The target is a DUF2809 domain-containing protein from Cyanophyceae.

Target sequence: MQLNIKVYRYWLYGSLIVIVPLGMATKFYRGWGEWWINDYAGGILYEILWMILVALAWPKLRLWKVAIAVFLFTSFLEILQLWHPPLLQALRSTLLGKLILGTTFVGWDFPHYAIGCGLGWLALYRLQKALTHS

Starting antibody Fv, numbered sequentially along each chain: VH: QVQLQESGPGLVKPSETLSLTCSVSGASIDYSDLIWIRQPAGKGLEWIGRFTEYAPPTYNPSLRSRVTMSVDTSKNQFSLKLTSVTAADTAVYYCARLVIPLFRSGREEYWGQGTLVTVSS VL: DIQMTQSPATLSASVGDRVSITCRASQSVFFGLAWYQQKPGKAPKLLIYKAHILQSGVPSRFSGSGSGSEFTLTISSLQPDDFAIYYCQQDFITPYTFGQGTKVEIK

Predicted structure:
Amino acid sequence: MQLNIKVYRYWLYGSLIVIVPLGMATKFYRGWGEWWINDYAGGILYEILWMILVALAWPKLRLWKVAIAVFLFTSFLEILQLWHPPLLQALRSTLLGKLILGTTFVGWDFPHYAIGCGLGWLALYRLQKALTHS
Amino acid sequence: QVQLQESGPGLVKPSETLSLTCSVSGASIDYSDLIWIRQPAGKGLEWIGRFTEYAPPTYNPSLRSRVTMSVDTSKNQFSLKLTSVTAADTAVYYCARLVIPLFRSGREEYWGQGTLVTVSS
Amino acid sequence: DIQMTQSPATLSASVGDRVSITCRASQSVFFGLAWYQQKPGKAPKLLIYKAHILQSGVPSRFSGSGSGSEFTLTISSLQPDDFAIYYCQQDFITPYTFGQGTKVEIK
């Protein structure tokens, strides 16, 4: 009962096509709950995005390891936002740099990162289970 | 350097329409929250409304029937119109621009210097 | 509309003092609260958003705390540049509303 890596990657690419526009859309939502959706829903989706990217690069890596690695990586990036050397500020001036490095430390992001990793783990677990004949 | 500047008549007669324009330099107003706030002399701040191009504009209910916001992206400007003004509408009017970074937390907020509009005959 | 009530209305303090300003909302705004500083003839300047997040470029002596309906802005060691009027604003539900302001002045 082996996971078909090609099919798994196919679904992971499909998931990127969904998650990226959804993450961008959280910043444009205006209505009830916008205060949370604009600031924190994006962080949850950011973690899921990173889990998909890591799974694409290492599709055989155990999902709990992916979740922990992503949480630790993004937590490091969050703390790194407190540090403002010229090189990092130059990178942060680009769109990609803002998406990856960010610009503002928010302590409340850590619980939301944990939620995102949990939801990402569950989603990838269900996908792998669905793609494995049992 | 992002700068906002309000412009318009400093004096408006009662019952006429107050019209202000905010000019933005140093950045595009596309995909931004465009905001007007006012402050009567020696008093607190009153939020007037928010315009976004990707959602319906939101106005303060106390002003909703008299207020209209518009945007001219070719001039990188946004405007406020307040109809049927009275002396109670005399205030300093501020424009502001808010940007929320994609995917990450943060907030970029820029204010104009303010312009006094007096409603008097 | 959510009413925002600040206390005290006026606060007299000396340079180096620790000062605190309280803001109370008429209903829960969770963490949707901002603090602004305004000096005469100038636009308000954002200090704190989401109740506790320090805006870039704001000195670390400013801090915010609280959630729900009661919030506090604290200046750990008051400086000459800090004598101004401070406003809280809820940005949880439109219309966004401001407190009436707290004037911090020299004792």

Every structure and binding effect described here is predicted by computation, not measured.

## Design 1: VH 50 and 104

What happens when VH changes R to W at position 50 and R to F at position 104? R50 forms a salt bridge with target E34 and lies against R30. R104 pairs with target E78 and hydrogen-bonds to Y46, Y113 and nearby backbone.

Result: Predicted affinity falls sharply, and no reliable pose emerges. Losing the charge pairs is a plausible cause, since aromatic rings cannot replace them. The starting design remains the current lead.

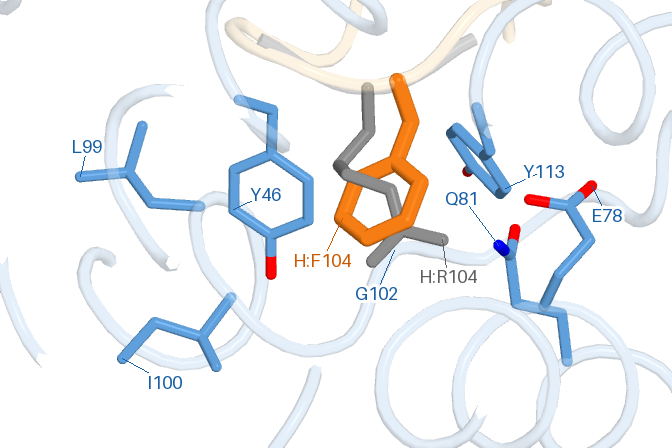
VH R to F at position 104 near target Y46, E78 and Y113, with the old side chain gray, the new one orange and target residues blue. In every panel, a dashed line is a polar contact in that particular model; a bond that most other predictions lack is treated as absent in the text.

## Design 2: VH 108, VL 30 and 96

How does VH E to D at position 108 fare alongside VL F to S at position 30 and Y to S at position 96? E108 pairs with target K98, F30 rests on W35, and Y96 hydrogen-bonds to E34.

Result: Predicted affinity holds level, and the mutations are dropped. D108 keeps the salt bridge, while neither serine makes a lasting contact, suggesting that these two aromatic side chains are dispensable here.

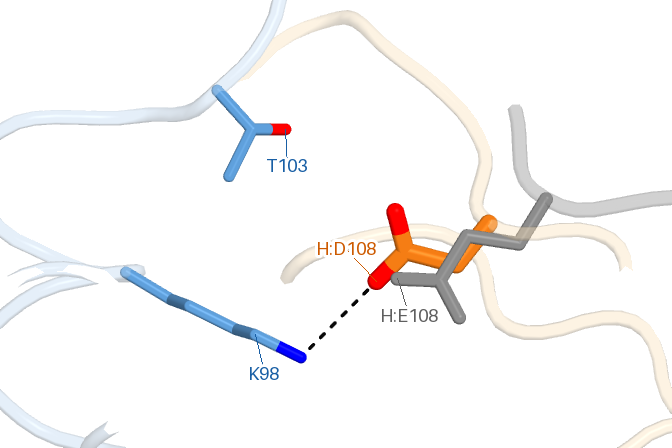
VH E to D at position 108, with target K98 and T103.

## Design 3: VH 103

What does F to P at position 103 do in the third VH binding loop? F103 lies against a hydrophobic patch of target V20, G23, L45, Y46, L49 and L99.

Result: The modelled interaction gets stronger, and this becomes the current lead. P103 touches less of the target, only M24 and L99, but its neighbours shift: VH I100 trades target N38 for F28, and VH L102 trades M24 for L95. Proline restricts the backbone and may favor a loop shape that fits better overall.

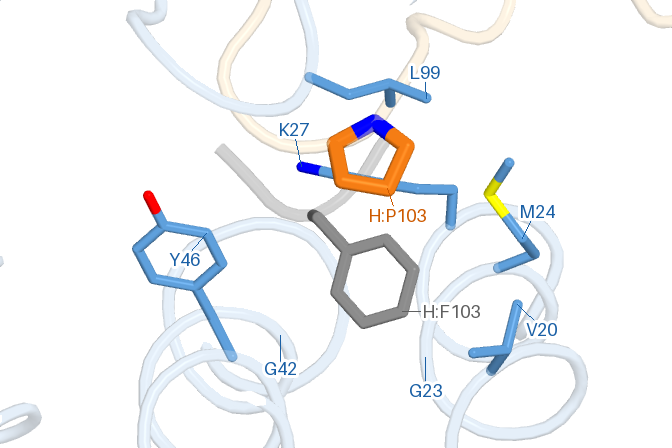
VH F to P at position 103, with target residues including M24, Y46 and L99.

## Design 4: VH 50 and 104

What follows from VH R to Q at position 50 and R to E at position 104? These arginines pair with target E34 and E78 respectively, and R104 also hydrogen-bonds to the backbone from L99 to L101.

Result: The pair is expected to reduce affinity greatly and is discarded. The complex cannot be modelled with confidence. Q50 is uncharged, and E104 would bring negative charge toward E78 and backbone carbonyls, so either could be responsible.

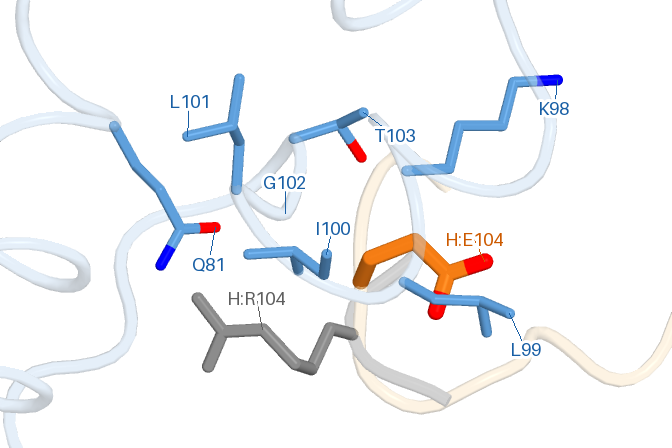
VH R to E at position 104, laid onto the earlier design's pose, with target Q81 and K98 through T103.

## Design 5: VL 31 and 96

What is the effect of VL F to W at position 31 and Y to R at position 96? F31 touches target W35 and W108, and Y96 hydrogen-bonds to E34.

Result: The modelled interaction is about as strong as before, so the current lead stays. W31 contacts only W108, while R96 forms a salt bridge with E34. The changes may offset each other, or both may matter little.

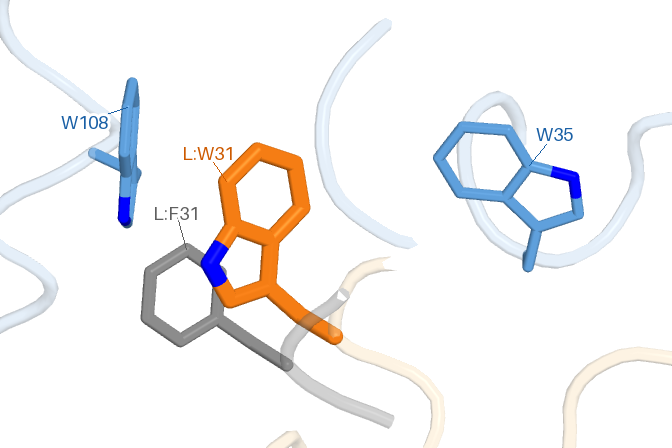
VL F to W at position 31, with target W35 and W108.

## Design 6: VH 55

Does A to V at position 55, in the second VH binding loop, make a difference? A55 sits against target R30.

Result: Predicted affinity hardly moves, and alanine is kept. V55 also touches R30, while VH Y54 slips off target F28. The extra bulk appears to offer no net benefit.

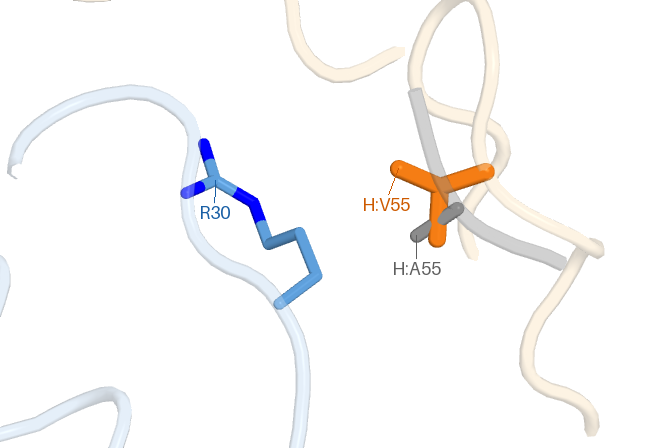
VH A to V at position 55, beside target R30.

## Design 7: VH 103 and 107

How does the current lead respond to VH P to F at position 103 and R to K at position 107? P103 contacts target M24 and L99, and R107 has no stable partner.

Result: The modelled interaction gets weaker, and both mutations are set aside. F103 regains V20, G23 and Y46, but VH I100 leaves target F28 and VH L102 leaves L95. K107 finds no partner either. Because this largely reverses design 3, losing the proline is the likely cause.

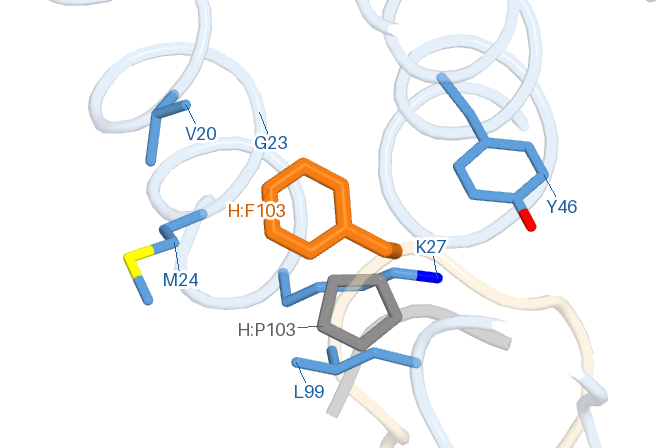
VH P to F at position 103, with target residues including V20, M24, Y46 and L99.

## Design 8: VL 31, 91 and 92

What comes of VL F to Q at position 31, D to E at position 91 and F to N at position 92? F31 touches target W35 and W108, D91 grazes W35, and F92 rests on it.

Result: Predicted affinity rises, and all three mutations enter the current lead. Q31 keeps both tryptophan contacts, and E91 brushes E34 and W35. N92 touches W32 and W35 and hydrogen-bonds to W35 and the G33 backbone. An amide can satisfy polar groups that a phenyl ring cannot, which may explain the gain, though no mutation is tested alone.

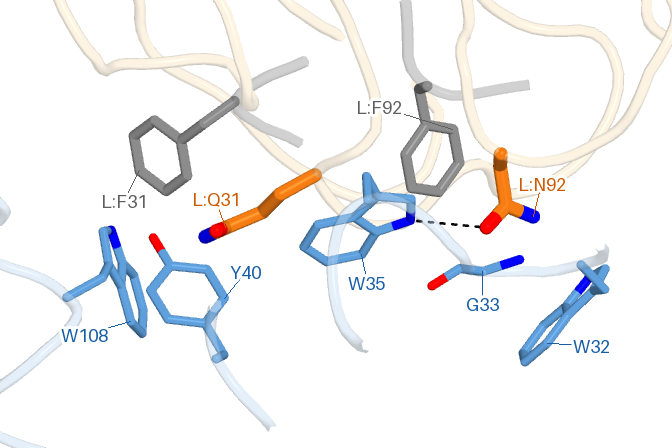
VL F to N at position 92 and F to Q at position 31, with target W32, G33, W35, Y40 and W108.

## Design 9: VH 54 and 106

What if VH takes Y to G at position 54 and G to S at position 106? Y54 lies against target F28, and the G106 backbone hydrogen-bonds to T104.

Result: These mutations are expected to reduce affinity and are not kept. G54 loses hold of the target, and the backbone bond of S106 moves to T103. Serine may disturb a loop shape that glycine allows, but the two effects are not separated.

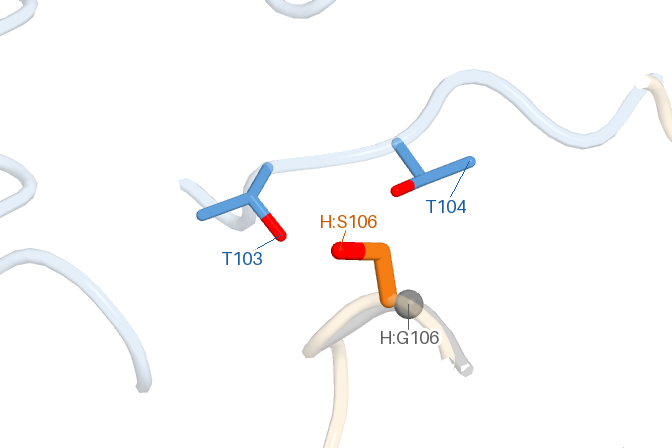
VH G to S at position 106, with target T103 and T104.

## Design 10: VH 50 and 54

Where do VH R to Y at position 50 and Y to L at position 54 leave the design? R50 pairs with target E34 close to R30, and Y54 contacts F28.

Result: The modelled interaction gets much weaker, so the current lead stands. Y50 hydrogen-bonds to E34, and L54 makes no lasting contact. A neutral hydrogen bond may be a poor substitute for the salt bridge.

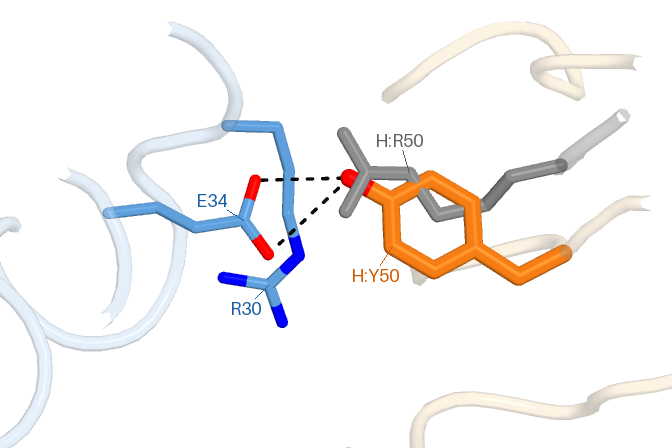
VH R to Y at position 50, with target R30 and E34.

## Design 11: VH 103 and VL 31

What happens with VH P to F at position 103 and VL Q to F at position 31, both starting residues? P103 now touches target K27 and L99, and Q31 touches W35 and W108.

Result: Predicted affinity falls steeply, and neither is kept. F103 reaches G23, Y46 and L99, but its loop again lets go of target F28 and L95. F31 touches only W35. The loop shift probably contributes, and losing W108 may add to it.

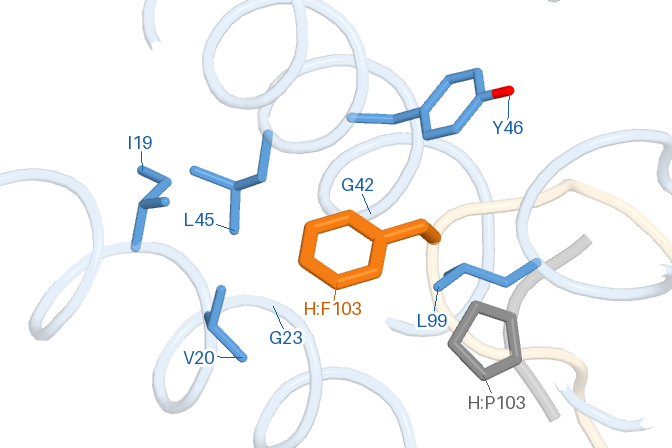
VH P to F at position 103, with target residues including G23, Y46 and L99.

## Design 12: VH 33, VL 32 and 91

How does VH D to S at position 33 combine with VL G to L at position 32 and E to R at position 91? D33 forms a salt bridge with target R30 and sits near E34. G32 grazes W35, and E91 grazes E34 and W35.

Result: A large loss of affinity is predicted, with no trustworthy pose, and the design is abandoned. Removing the salt bridge or crowding W35 with larger side chains could each explain it.

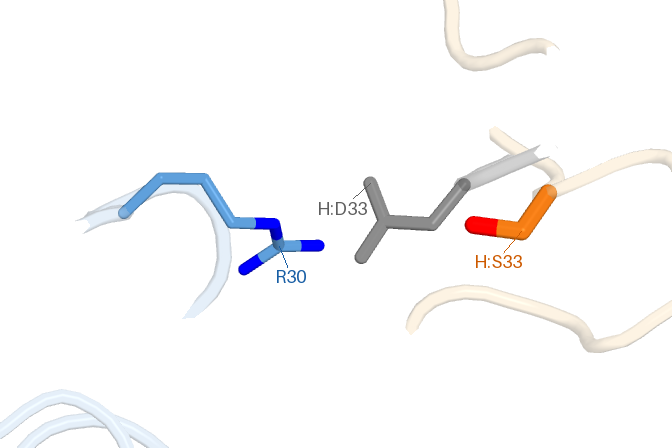
VH D to S at position 33, beside target R30.

## Design 13: VH 58 and VL 96

What do VH T to Q at position 58 and VL Y to H at position 96 bring? T58 has no stable target contact, and Y96 hydrogen-bonds to E34.

Result: The pair is expected to enhance affinity and joins the current lead. Q58 only brushes target R30, and H96 only brushes E34. Elsewhere, VH R104 regains a salt bridge with E78 that had lapsed, and VH D33 no longer sits close to the like-charged E34. These shifts may help, but the mutated residues' own contacts do not explain the gain.

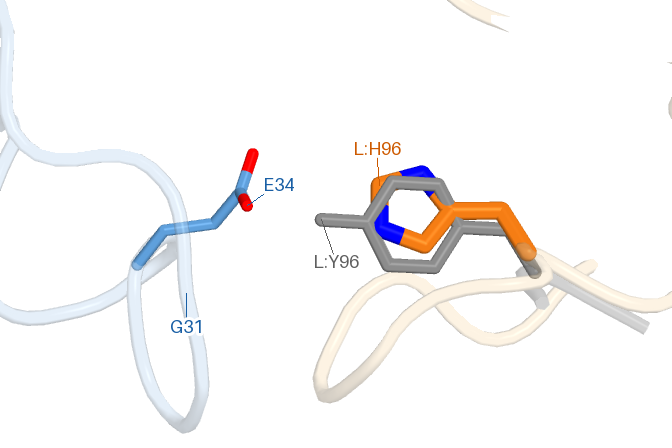
VL Y to H at position 96, with target G31 and E34.

## Design 14: VL 30, 31 and 53

What is the outcome of VL F to M at position 30, Q to I at position 31 and I to F at position 53? F30 contacts target W32 and W35, Q31 contacts W35 and W108, and I53 contacts V106.

Result: The modelled interaction weakens greatly, and the current lead is unchanged. M30 and F53 keep the same partners, but I31 loses W108 and VL N92 stops packing against W35. A poorer fit around the tryptophans is possible, though no single mutation can be blamed.

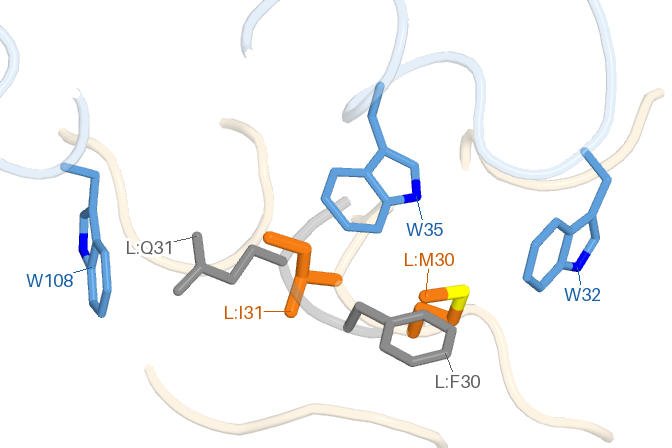
VL F to M at position 30 and Q to I at position 31, with target W32, W35 and W108.

## Design 15: VH 50

What does VH R to H at position 50 do by itself? R50 pairs with target E34 while lying against the like-charged R30.

Result: Predicted affinity falls a long way, so arginine stays. H50 still touches R30 but forms no salt bridge with E34. Histidine is shorter and mostly neutral, which suggests that this site needs both reach and positive charge. That fits the losses with W, Q and Y here too.

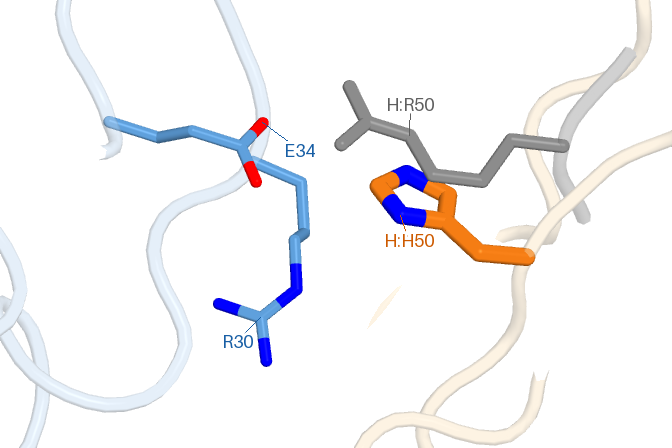
VH R to H at position 50, with target R30 and E34.

## Design 16: VH 54 and 99, VL 94

What results from VH Y to G at position 54 and V to P at position 99, plus VL T to P at position 94? Y54 rests on target F28, while V99 and T94 have no lasting contacts.

Result: No clear change in affinity is expected, and the mutations are not adopted. G54 and P99 have no stable partners, P94 touches target G31, and VH Q58 hydrogen-bonds to the R30 backbone. Y54 seems dispensable here, which casts suspicion on S106 in design 9.

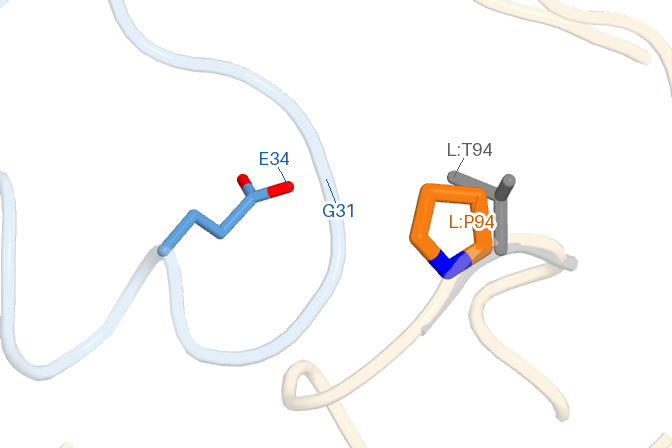
VL T to P at position 94, with target G31 and E34.

## Design 17: VL 94

How does VL T to P at position 94 fare alone? T94, in the third VL binding loop, makes no stable target contact.

Result: Predicted affinity stays about the same, and threonine is retained. P94 again touches target G31, and VH Q58 again bonds to the R30 backbone. These additions appear to be worth little.

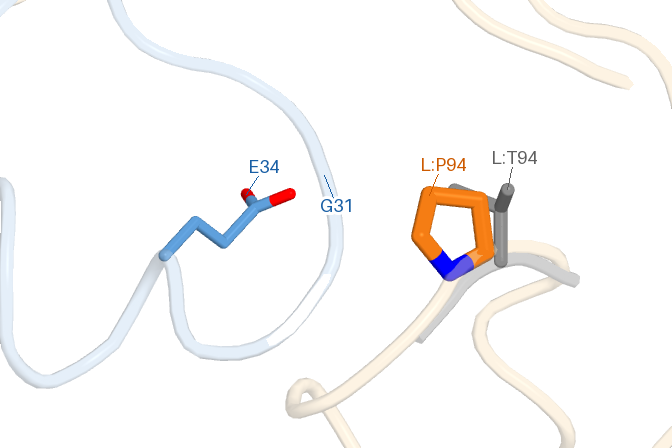
VL T to P at position 94 as a single mutation, with target G31 and E34.

## What the target wants

Design 13 is the overall best. It carries VH Q58 and P103 with VL Q31, E91, N92 and H96. Its predicted affinity is far above that of the starting design, although its modelled interface is only moderately certain.

Final sequence: VH: QVQLQESGPGLVKPSETLSLTCSVSGASIDYSDLIWIRQPAGKGLEWIGRFTEYAPPQYNPSLRSRVTMSVDTSKNQFSLKLTSVTAADTAVYYCARLVIPLPRSGREEYWGQGTLVTVSS VL: DIQMTQSPATLSASVGDRVSITCRASQSVFQGLAWYQQKPGKAPKLLIYKAHILQSGVPSRFSGSGSGSEFTLTISSLQPDDFAIYYCQQENITPHTFGQGTKVEIK

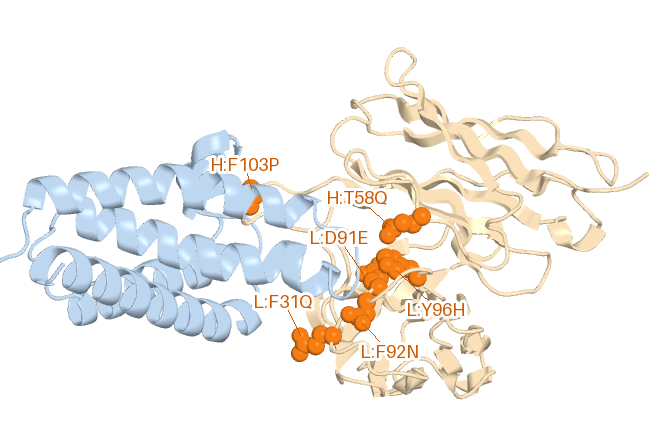
The whole final complex, with the target pale blue, the binder pale orange and side chains that differ from the start as orange spheres.

The predictions favor complementary charges, most clearly arginine at VH 50 facing target E34. They also support keeping VH R104, which pairs with E78 and bonds to the target backbone, and VH D33, which pairs with R30, though neither is mutated alone.

At VH 103 they favor proline over phenylalanine, with neighbouring I100 and L102 supplying hydrophobic contact to target F28 and L95. Glycine is the safer choice at VH 106. Around target G33, W35 and W108, they favor the combination of VL Q31, E91 and N92, whose amides can both pack and hydrogen-bond. VH Q58 and VL H96 are favored as a pair, while VH 54, 55 and 108 and VL 94 tolerate some change.

The predictions argue against replacing the charged anchors, restoring phenylalanine at VH 103, or assuming that a larger hydrophobic side chain with more contacts makes a better design.